Design review: a minibinder against TsaE

The target was the tRNA threonylcarbamoyladenosine biosynthesis protein TsaE, from a marine sediment metagenome: MDIFKKNFIISTSEQETLNLAEKIAKLIKPGDVISINGELGTGKTCFVKGLAKGMGISQIITSPSFIILKIYHNKIPLYHFDVYRLDKLFQLEDIGFNQFQYGDGVTVIEWGDKIGELLSFDHLQVIFSYYENKKRKIKIVPHGESWVKKIKNIEFNN

The starting binder had 64 residues: MSNAERIRAAIAEAERQAIARGTSGAVRFELRGGSVWEATADYLNPDDPEHPVFNIRLRLVRPP

Predicted starting complex, target first:
């Protein structure tokens, strides 16, 4: 039985990326971890905006960029990491990464492939790549039994 | 002082500053490994000071 008929989705616009993220947000529980990979400008922060919207967060979401961690207040807080500028993994440990990812909020890491060994065994991996001009390929890879079950019950549009 | 305690103290001080200013507060602090960070607290509800609500930012200023 396939978890997906395809292991990727083609997004033709920012709105389609937002919509996908909003669907995934309906599956989110406290303690969930989402890793987002992809080159600059592929839609990682757009995806975070859609997640935040689906969680009921009304604040403006921006890329942390020069900021390693933004914490958005919510009934389930959002811990938005961007690790692009980090040069050593122990710096994440020093700022308490495990206390966030094993805590009471939702942890979202842009450039999460840089920290793969620190990620919880249970996480969702979202991989952006360019696909033709103006389109994006979005690969959804669940890690751990909990996420495999969650994604199995969701329908994705191309 | 542990790094967790350093971070909590910096956030608390940034929050106190944000309340006093009605906008934002920011505190630089050093972790045990020598890196310098900045905690910023953005005050979301200055019209309801009985239950202050913040967004927090932690920025790496200087690696060790």
């Amino acid at each position: 039985m396939d978890i997906f008929k395809k292991n990727f989705i083609i997004s033709t616009s920012e709105q389609e990326t937002l919509n996908l993220a909003e669907k995934i947000a309906k599956l989110i529980k406290p303690g969930d971890v989402i890793s987002i990979n992809g080159e600059l400008g592929t839609g990682k922060t757009c995806f975070v905006k859609g997640l935040a919207k689906g969680m009921g967060i009304s604040q403006i979401i921006t890329s942390p960029s020069f900021i390693i961690l933004k914490i958005y207040h919510n009934k389930i807080p959002l811990y938005h990491f961007d690790v692009y500028r980090l040069d050593k993994l122990f710096q994440l440990e020093d700022i308490g990464f495990n206390q966030f990812q094993y805590g009471d909020g939702v942890t979202v890491i842009e450039w999460g492939d840089k920290i793969g060994e620190l990620l919880s065994f249970d996480h969702l991996q979202v991989i952006f790549s360019y696909y033709e001009n103006k389109k994006r390929k979005i690969k959804i890879v669940p890690h751990g039994e909990s996420w495999v079950k969650k994604i199995k019950n969701i329908e994705f549009n191309n | 002082m542990s790094n967790a305690e350093r971070i909590r103290a910096a956030i608390a001080e940034a929050e106190r500053q944000a309340i006093a200013r009605g906008t934002s507060g920011a505190v630089r602090f050093e972790l045990r490994g020598g890196s310098v960070w900045e905690a910023t607290a953005d005050y979301l509800n200055p019209d309801d000071p009985e239950h202050p609500v913040f967004n927090i930012r932690l920025r790496l200023v200087r690696p060790p």

The site combined a target strand, Ile68 to Tyr72, with nearby loops and a helical patch around Ile95. The binder's third strand paired with the target strand, while its Ile7, Leu31 and Trp37 rested against the patch. All structures and binding outcomes here were computed, not measured. Each variant was made from, and compared with, the template, meaning the best design so far. Edited positions always belong to the binder.

1. Aspartate in place of Gly33 made predicted binding far weaker. This loop glycine had no stable contact with the target, and the variant could not be placed with confidence, so contacts left the loss unexplained.

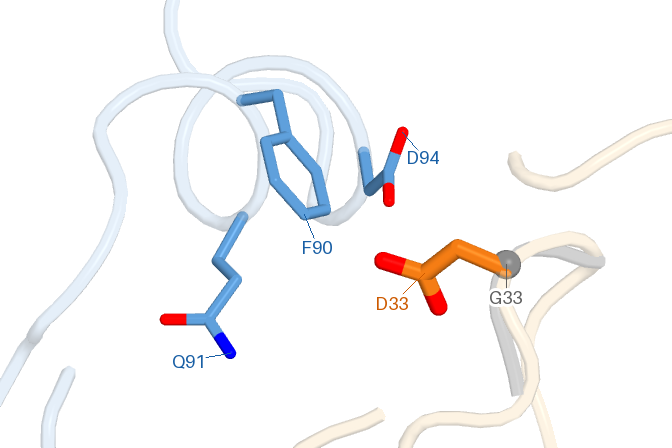
Aspartate in place of Gly33, laid onto the earlier pose near target Phe90, Gln91 and Asp94, with the old side chain gray, the new one orange and target residues blue. Dashes in these pictures mark polar contacts in a single prediction; the discussion ignores those that don't recur across predictions.

2. With serine in place of Val53, predicted affinity rose. Both side chains lay against target His73, which the binder's Leu44 now also reached. A polar residue may have suited this loop position beside the histidine better than valine. The variant became the template.

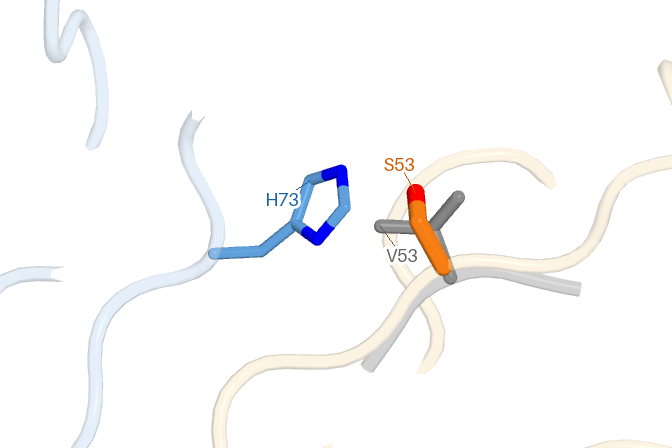
Serine in place of Val53, beside target His73.

3. Glutamate in place of Arg59 was predicted to be harmful. This third-strand residue touched target Ile67 before and after. The charge reversal may have mattered, but no lost contact accounted for the result.

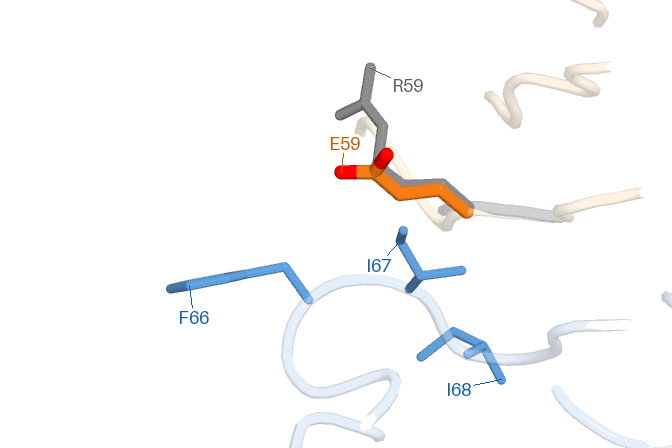
Glutamate in place of Arg59, with target Phe66, Ile67 and Ile68.

4. Leucine in place of Asn3 was expected to hurt. The helix asparagine had only grazed target Asp94, whereas leucine pressed against it, possibly shielding the carboxylate from water without offering a hydrogen bond. The binder's Arg32 gained a salt bridge to Asp94 and contact with target Phe90, while its Pro64 lost Phe90.

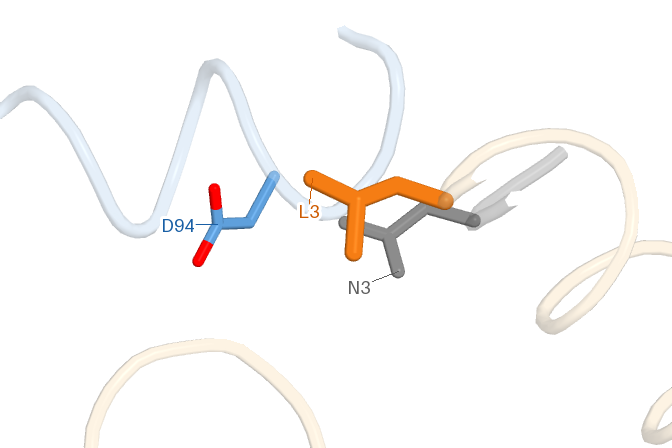
Leucine in place of Asn3, beside target Asp94.

5. Valine in place of both Ser53 and Ile56 lowered predicted affinity sharply. No reliable pose remained. Ile56 had formed backbone hydrogen bonding and side-chain contact with target Ile71. Since the starting design had docked with Val53, the shortened side chain at 56 was the likely cause.

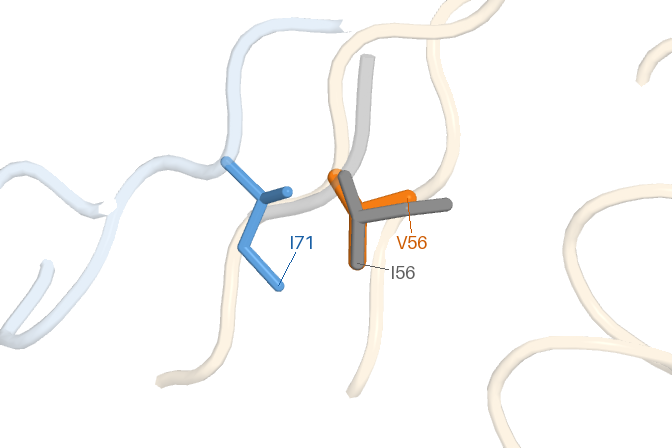
Valine in place of Ile56, with target Ile71.

6. Predicted binding was much weaker with methionine in place of Leu44 and alanine in place of Asn55. The binding mode became uncertain. Leu44 had touched target Gln59 and His73, while Asn55 had lain against target Tyr72 and hydrogen-bonded to Gln59 and the His73 backbone. Alanine could not supply those side-chain bonds, though neither edit was tested alone.

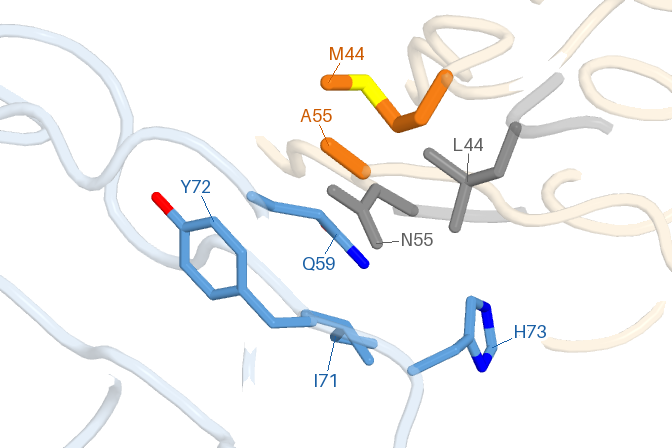
Alanine in place of Asn55 and methionine in place of Leu44, with target Gln59, Tyr72 and His73.

7. Phenylalanine in place of Ile7, together with serine in place of Phe54, was predicted to be harmful. The new ring reached beyond target Ile95 to Leu69 and Phe100, while position 54 stayed marginal to the interface. The binder shifted, its Glu15 gaining a hydrogen bond to target His73 but its Asn55 losing target Gln59 and Tyr72. Extra helix contact apparently did not repay the disturbance.

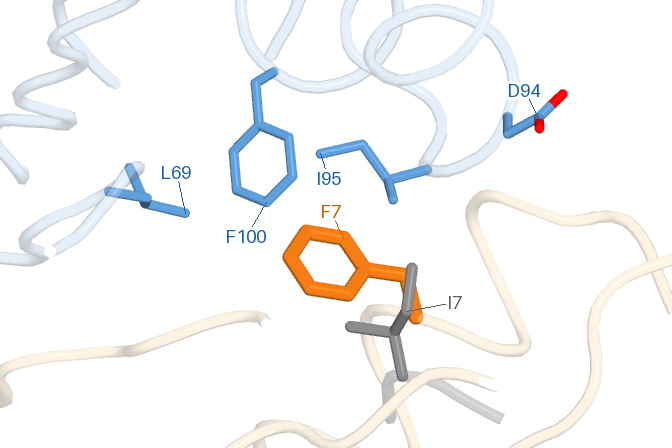
Phenylalanine in place of Ile7, with target Leu69, Ile95 and Phe100.

8. Predicted affinity fell steeply with alanine in place of Leu58. Leucine had paired through its backbone with target Ile68 and Leu69, its side chain meeting Leu69 and Ile95. The variant had no dependable pose, suggesting that strand pairing needed this hydrophobic support.

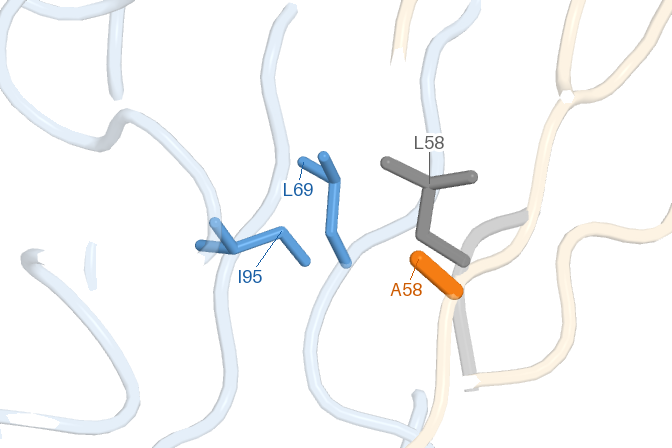
Alanine in place of Leu58, with target Leu69 and Ile95.

9. Leucine in place of Ile7 and serine in place of Leu58 were together expected to hurt badly. Both original residues had touched target Ile95, and the complex could no longer be modelled confidently. A small polar residue at 58 plausibly failed as alanine had, but the helix edit's share was unknown.

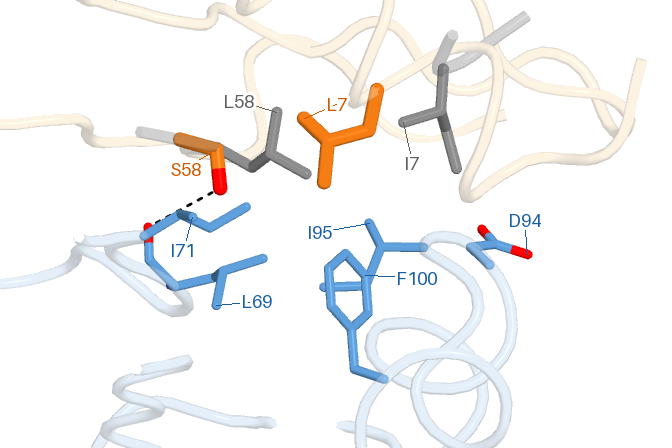
Serine in place of Leu58 and leucine in place of Ile7, with target Leu69, Ile95 and Phe100.

10. Phenylalanine in place of Ala4 and methionine in place of Ile7 gave stronger predicted binding. Alanine had made no lasting contact, but the ring covered target Gly96 and Gln99, perhaps using the room left by glycine's missing side chain. Methionine kept target Ile95, and the binder's Asn3 gained a hydrogen bond to target Asp94. Both edits entered the template, their contributions unseparated.

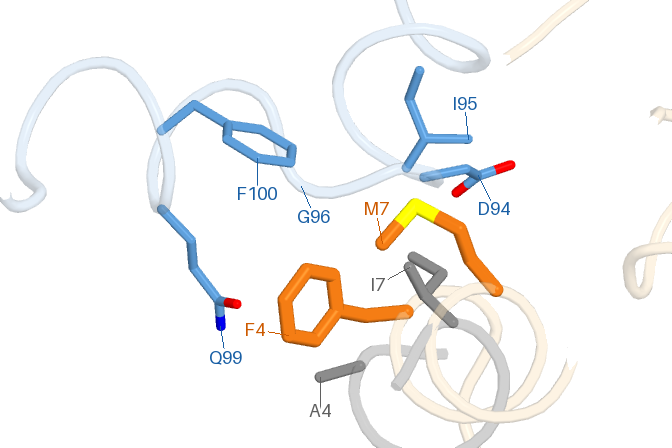
Phenylalanine in place of Ala4 and methionine in place of Ile7, with target Ile95, Gly96 and Gln99.

11. Leucine in place of Ile56, with lysine in place of Arg59, was predicted to be harmless, leaving binding about level. Leucine preserved the pairing and packing with target Ile71, and lysine still met target Ile67. Conserving size at 56 and charge at 59 seemed sufficient, but the template stayed unchanged.

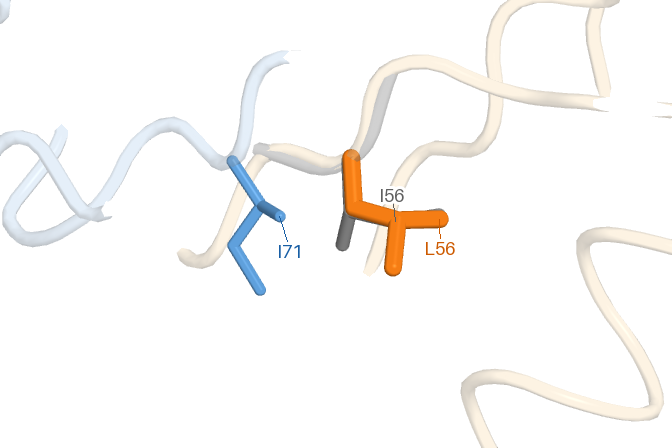
Leucine in place of Ile56, with target Ile71.

12. Predicted affinity fell with tyrosine in place of Asn55 and methionine in place of Arg59. Tyrosine lay against target Lys70 and Tyr72 but lacked asparagine's hydrogen bonds. Methionine traded target Ile67 for Phe66 and carried no charge. The binder's Asn3 also lost its bond to target Asp94, and its Met7 left target Ile95. Either edit could have been responsible.

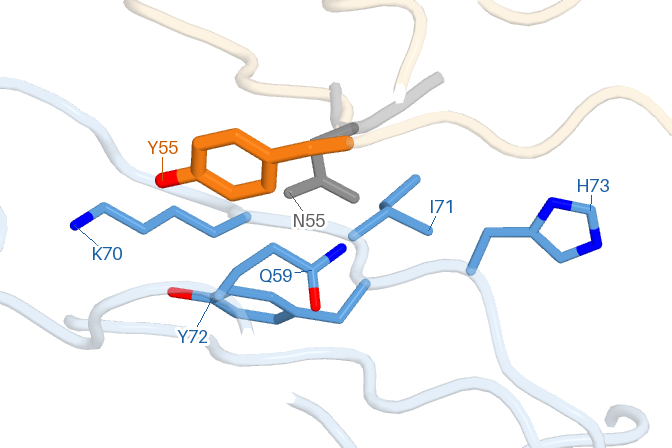
Tyrosine in place of Asn55, with target Gln59, Lys70, Tyr72 and His73.

13. Valine in place of Met7 and phenylalanine in place of Leu58 left predicted binding far weaker. Both new residues touched target Ile95, but the binder moved, position 58 lost its backbone pairing with target Ile68 and Leu69, and the binder's Trp37 lost Ile68. The ring may have been too bulky for the strands to close, although valine could have contributed.

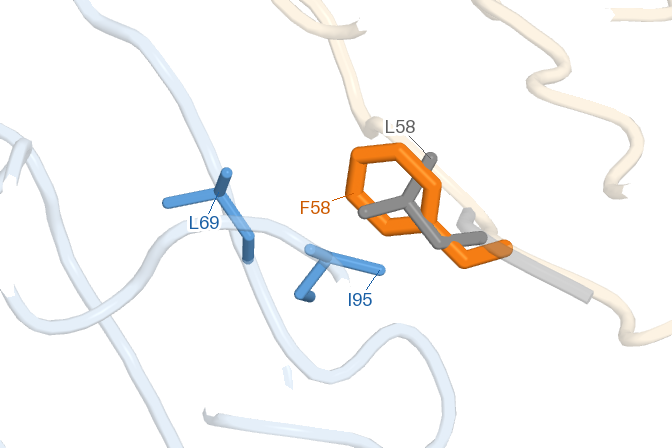
Phenylalanine in place of Leu58, with the old binder laid onto the new pose beside target Leu69 and Ile95.

14. Alanine in place of Phe4, combined with tyrosine in place of Trp37, was expected to hurt. Alanine gave up target Gly96 and only brushed Gln99. On the second strand, tryptophan had spanned target Ile68, Gln91 and Ile95, whereas tyrosine reached only Ile95. Both edits reduced coverage, a plausible reason for the loss.

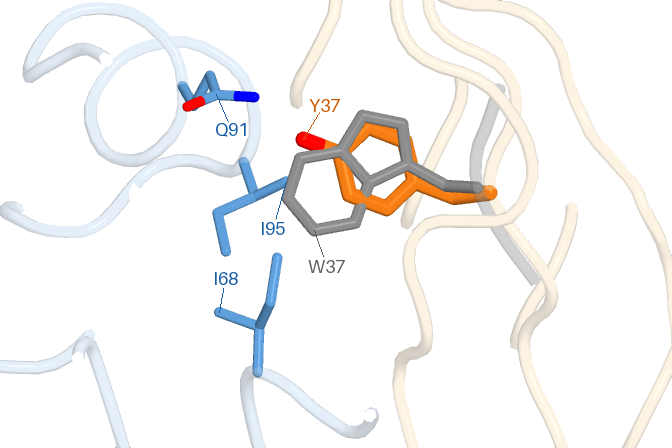
Tyrosine in place of Trp37, with target Ile68, Gln91 and Ile95.

15. With lysine in place of Ser35 and tyrosine in place of Leu44, predicted affinity dropped greatly. Position 35 lost a faint contact with target Gln91, and position 44 exchanged target His73 for Gln59. These modest changes did not explain so large a fall.

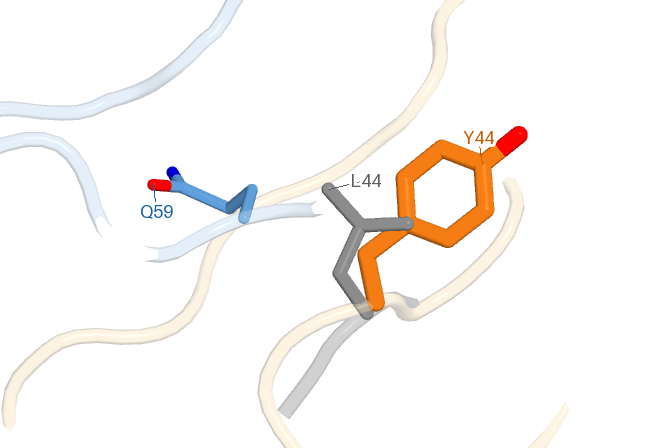
Tyrosine in place of Leu44, with the old binder laid onto the new pose beside target Gln59.

16. Isoleucine in place of Leu58 was predicted to be helpful. Backbone pairing with target Ile68 and Leu69 persisted, as did side-chain contact with Leu69. With contacts unchanged, one possible reason was that isoleucine's beta branching favored the strand conformation while preserving leucine's volume. This variant became the template.

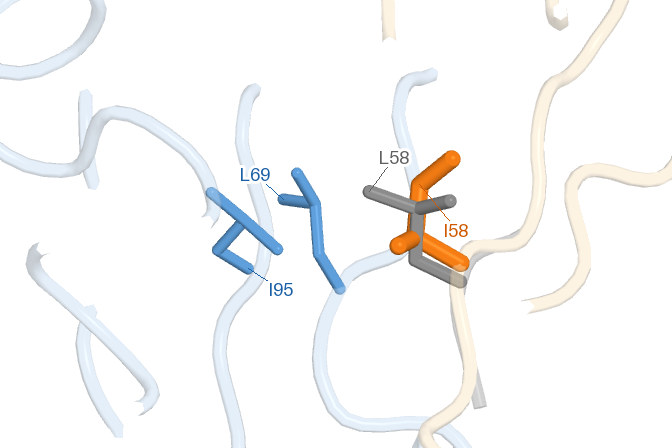
Isoleucine in place of Leu58, with target Leu69 and Ile95.

17. Aspartate in place of Gly33, repeated on this template, left predicted binding essentially unchanged. Where glycine had made no consistent contact, aspartate sat near the like charge of target Asp94. The contrast with variant 1 suggested that the edit's cost depended on the rest of the binder. It was not kept.

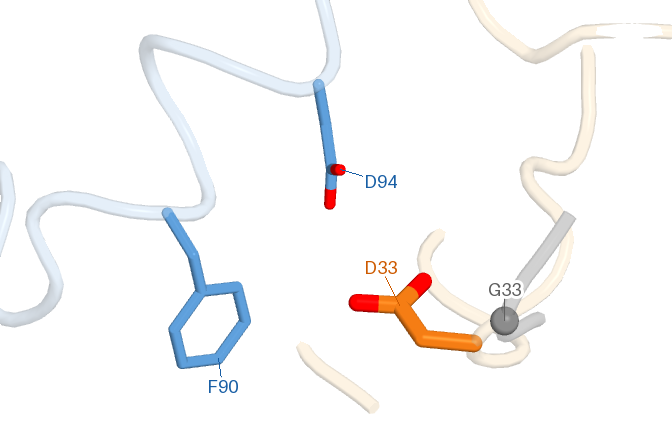
Aspartate in place of Gly33, with target Phe90 and Asp94.

18. Predicted binding was stronger with tryptophan in place of Phe4 and tyrosine in place of Ser53. Tryptophan covered target Gly96, Gln99 and Phe100, as phenylalanine had in the template, and tyrosine stayed against target His73. Larger rings may have buried more of the same surfaces, though neither could be credited alone. Both were kept.

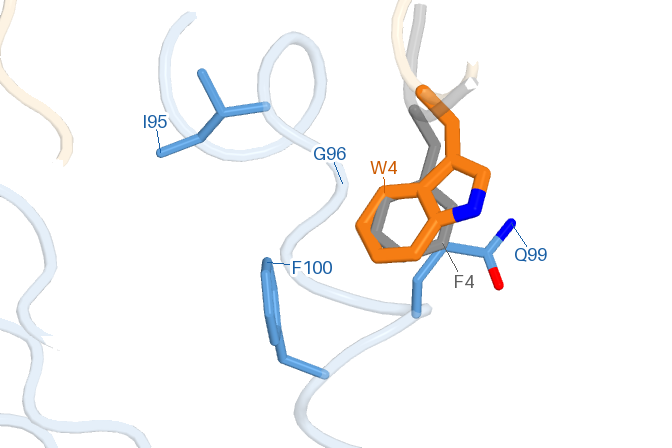
Tryptophan in place of Phe4, with target Gly96, Gln99 and Phe100.

Variant 18 was the best overall, carrying Trp4, Met7, Tyr53 and Ile58, with a confidently modelled interface and far stronger predicted binding than the start: MSNWERMRAAIAEAERQAIARGTSGAVRFELRGGSVWEATADYLNPDDPEHPYFNIRIRLVRPP

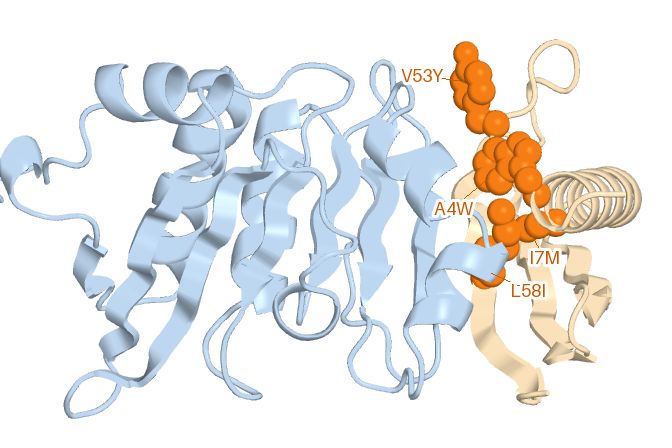
The final complex, with the target pale blue, the binder pale orange and side chains differing from the start as orange spheres.

For this target, the predictions favored a binder strand paired with target Ile68 to Ile71 and supported by medium-sized aliphatic side chains: isoleucine or leucine at binder position 56 and preferably isoleucine at 58. Asn55 supplied hydrogen bonds to target Gln59 and the His73 backbone. Nearby, the favored designs kept Leu44, a positive residue at 59, and serine or tyrosine at 53. Over the target's helical patch, they used a large aromatic at 4, methionine at 7 and tryptophan at 37, although evidence for these came from paired edits.

The predictions argued against shrinking 56 or 58, making 59 acidic, or putting leucine at 3 beside target Asp94. Less directly, they warned against a ring at 58 and against replacing Asn55. Aspartate at 33 was neutral at best, and new contacts were not favored when they came at the expense of strand pairing or Asn55's hydrogen bonds.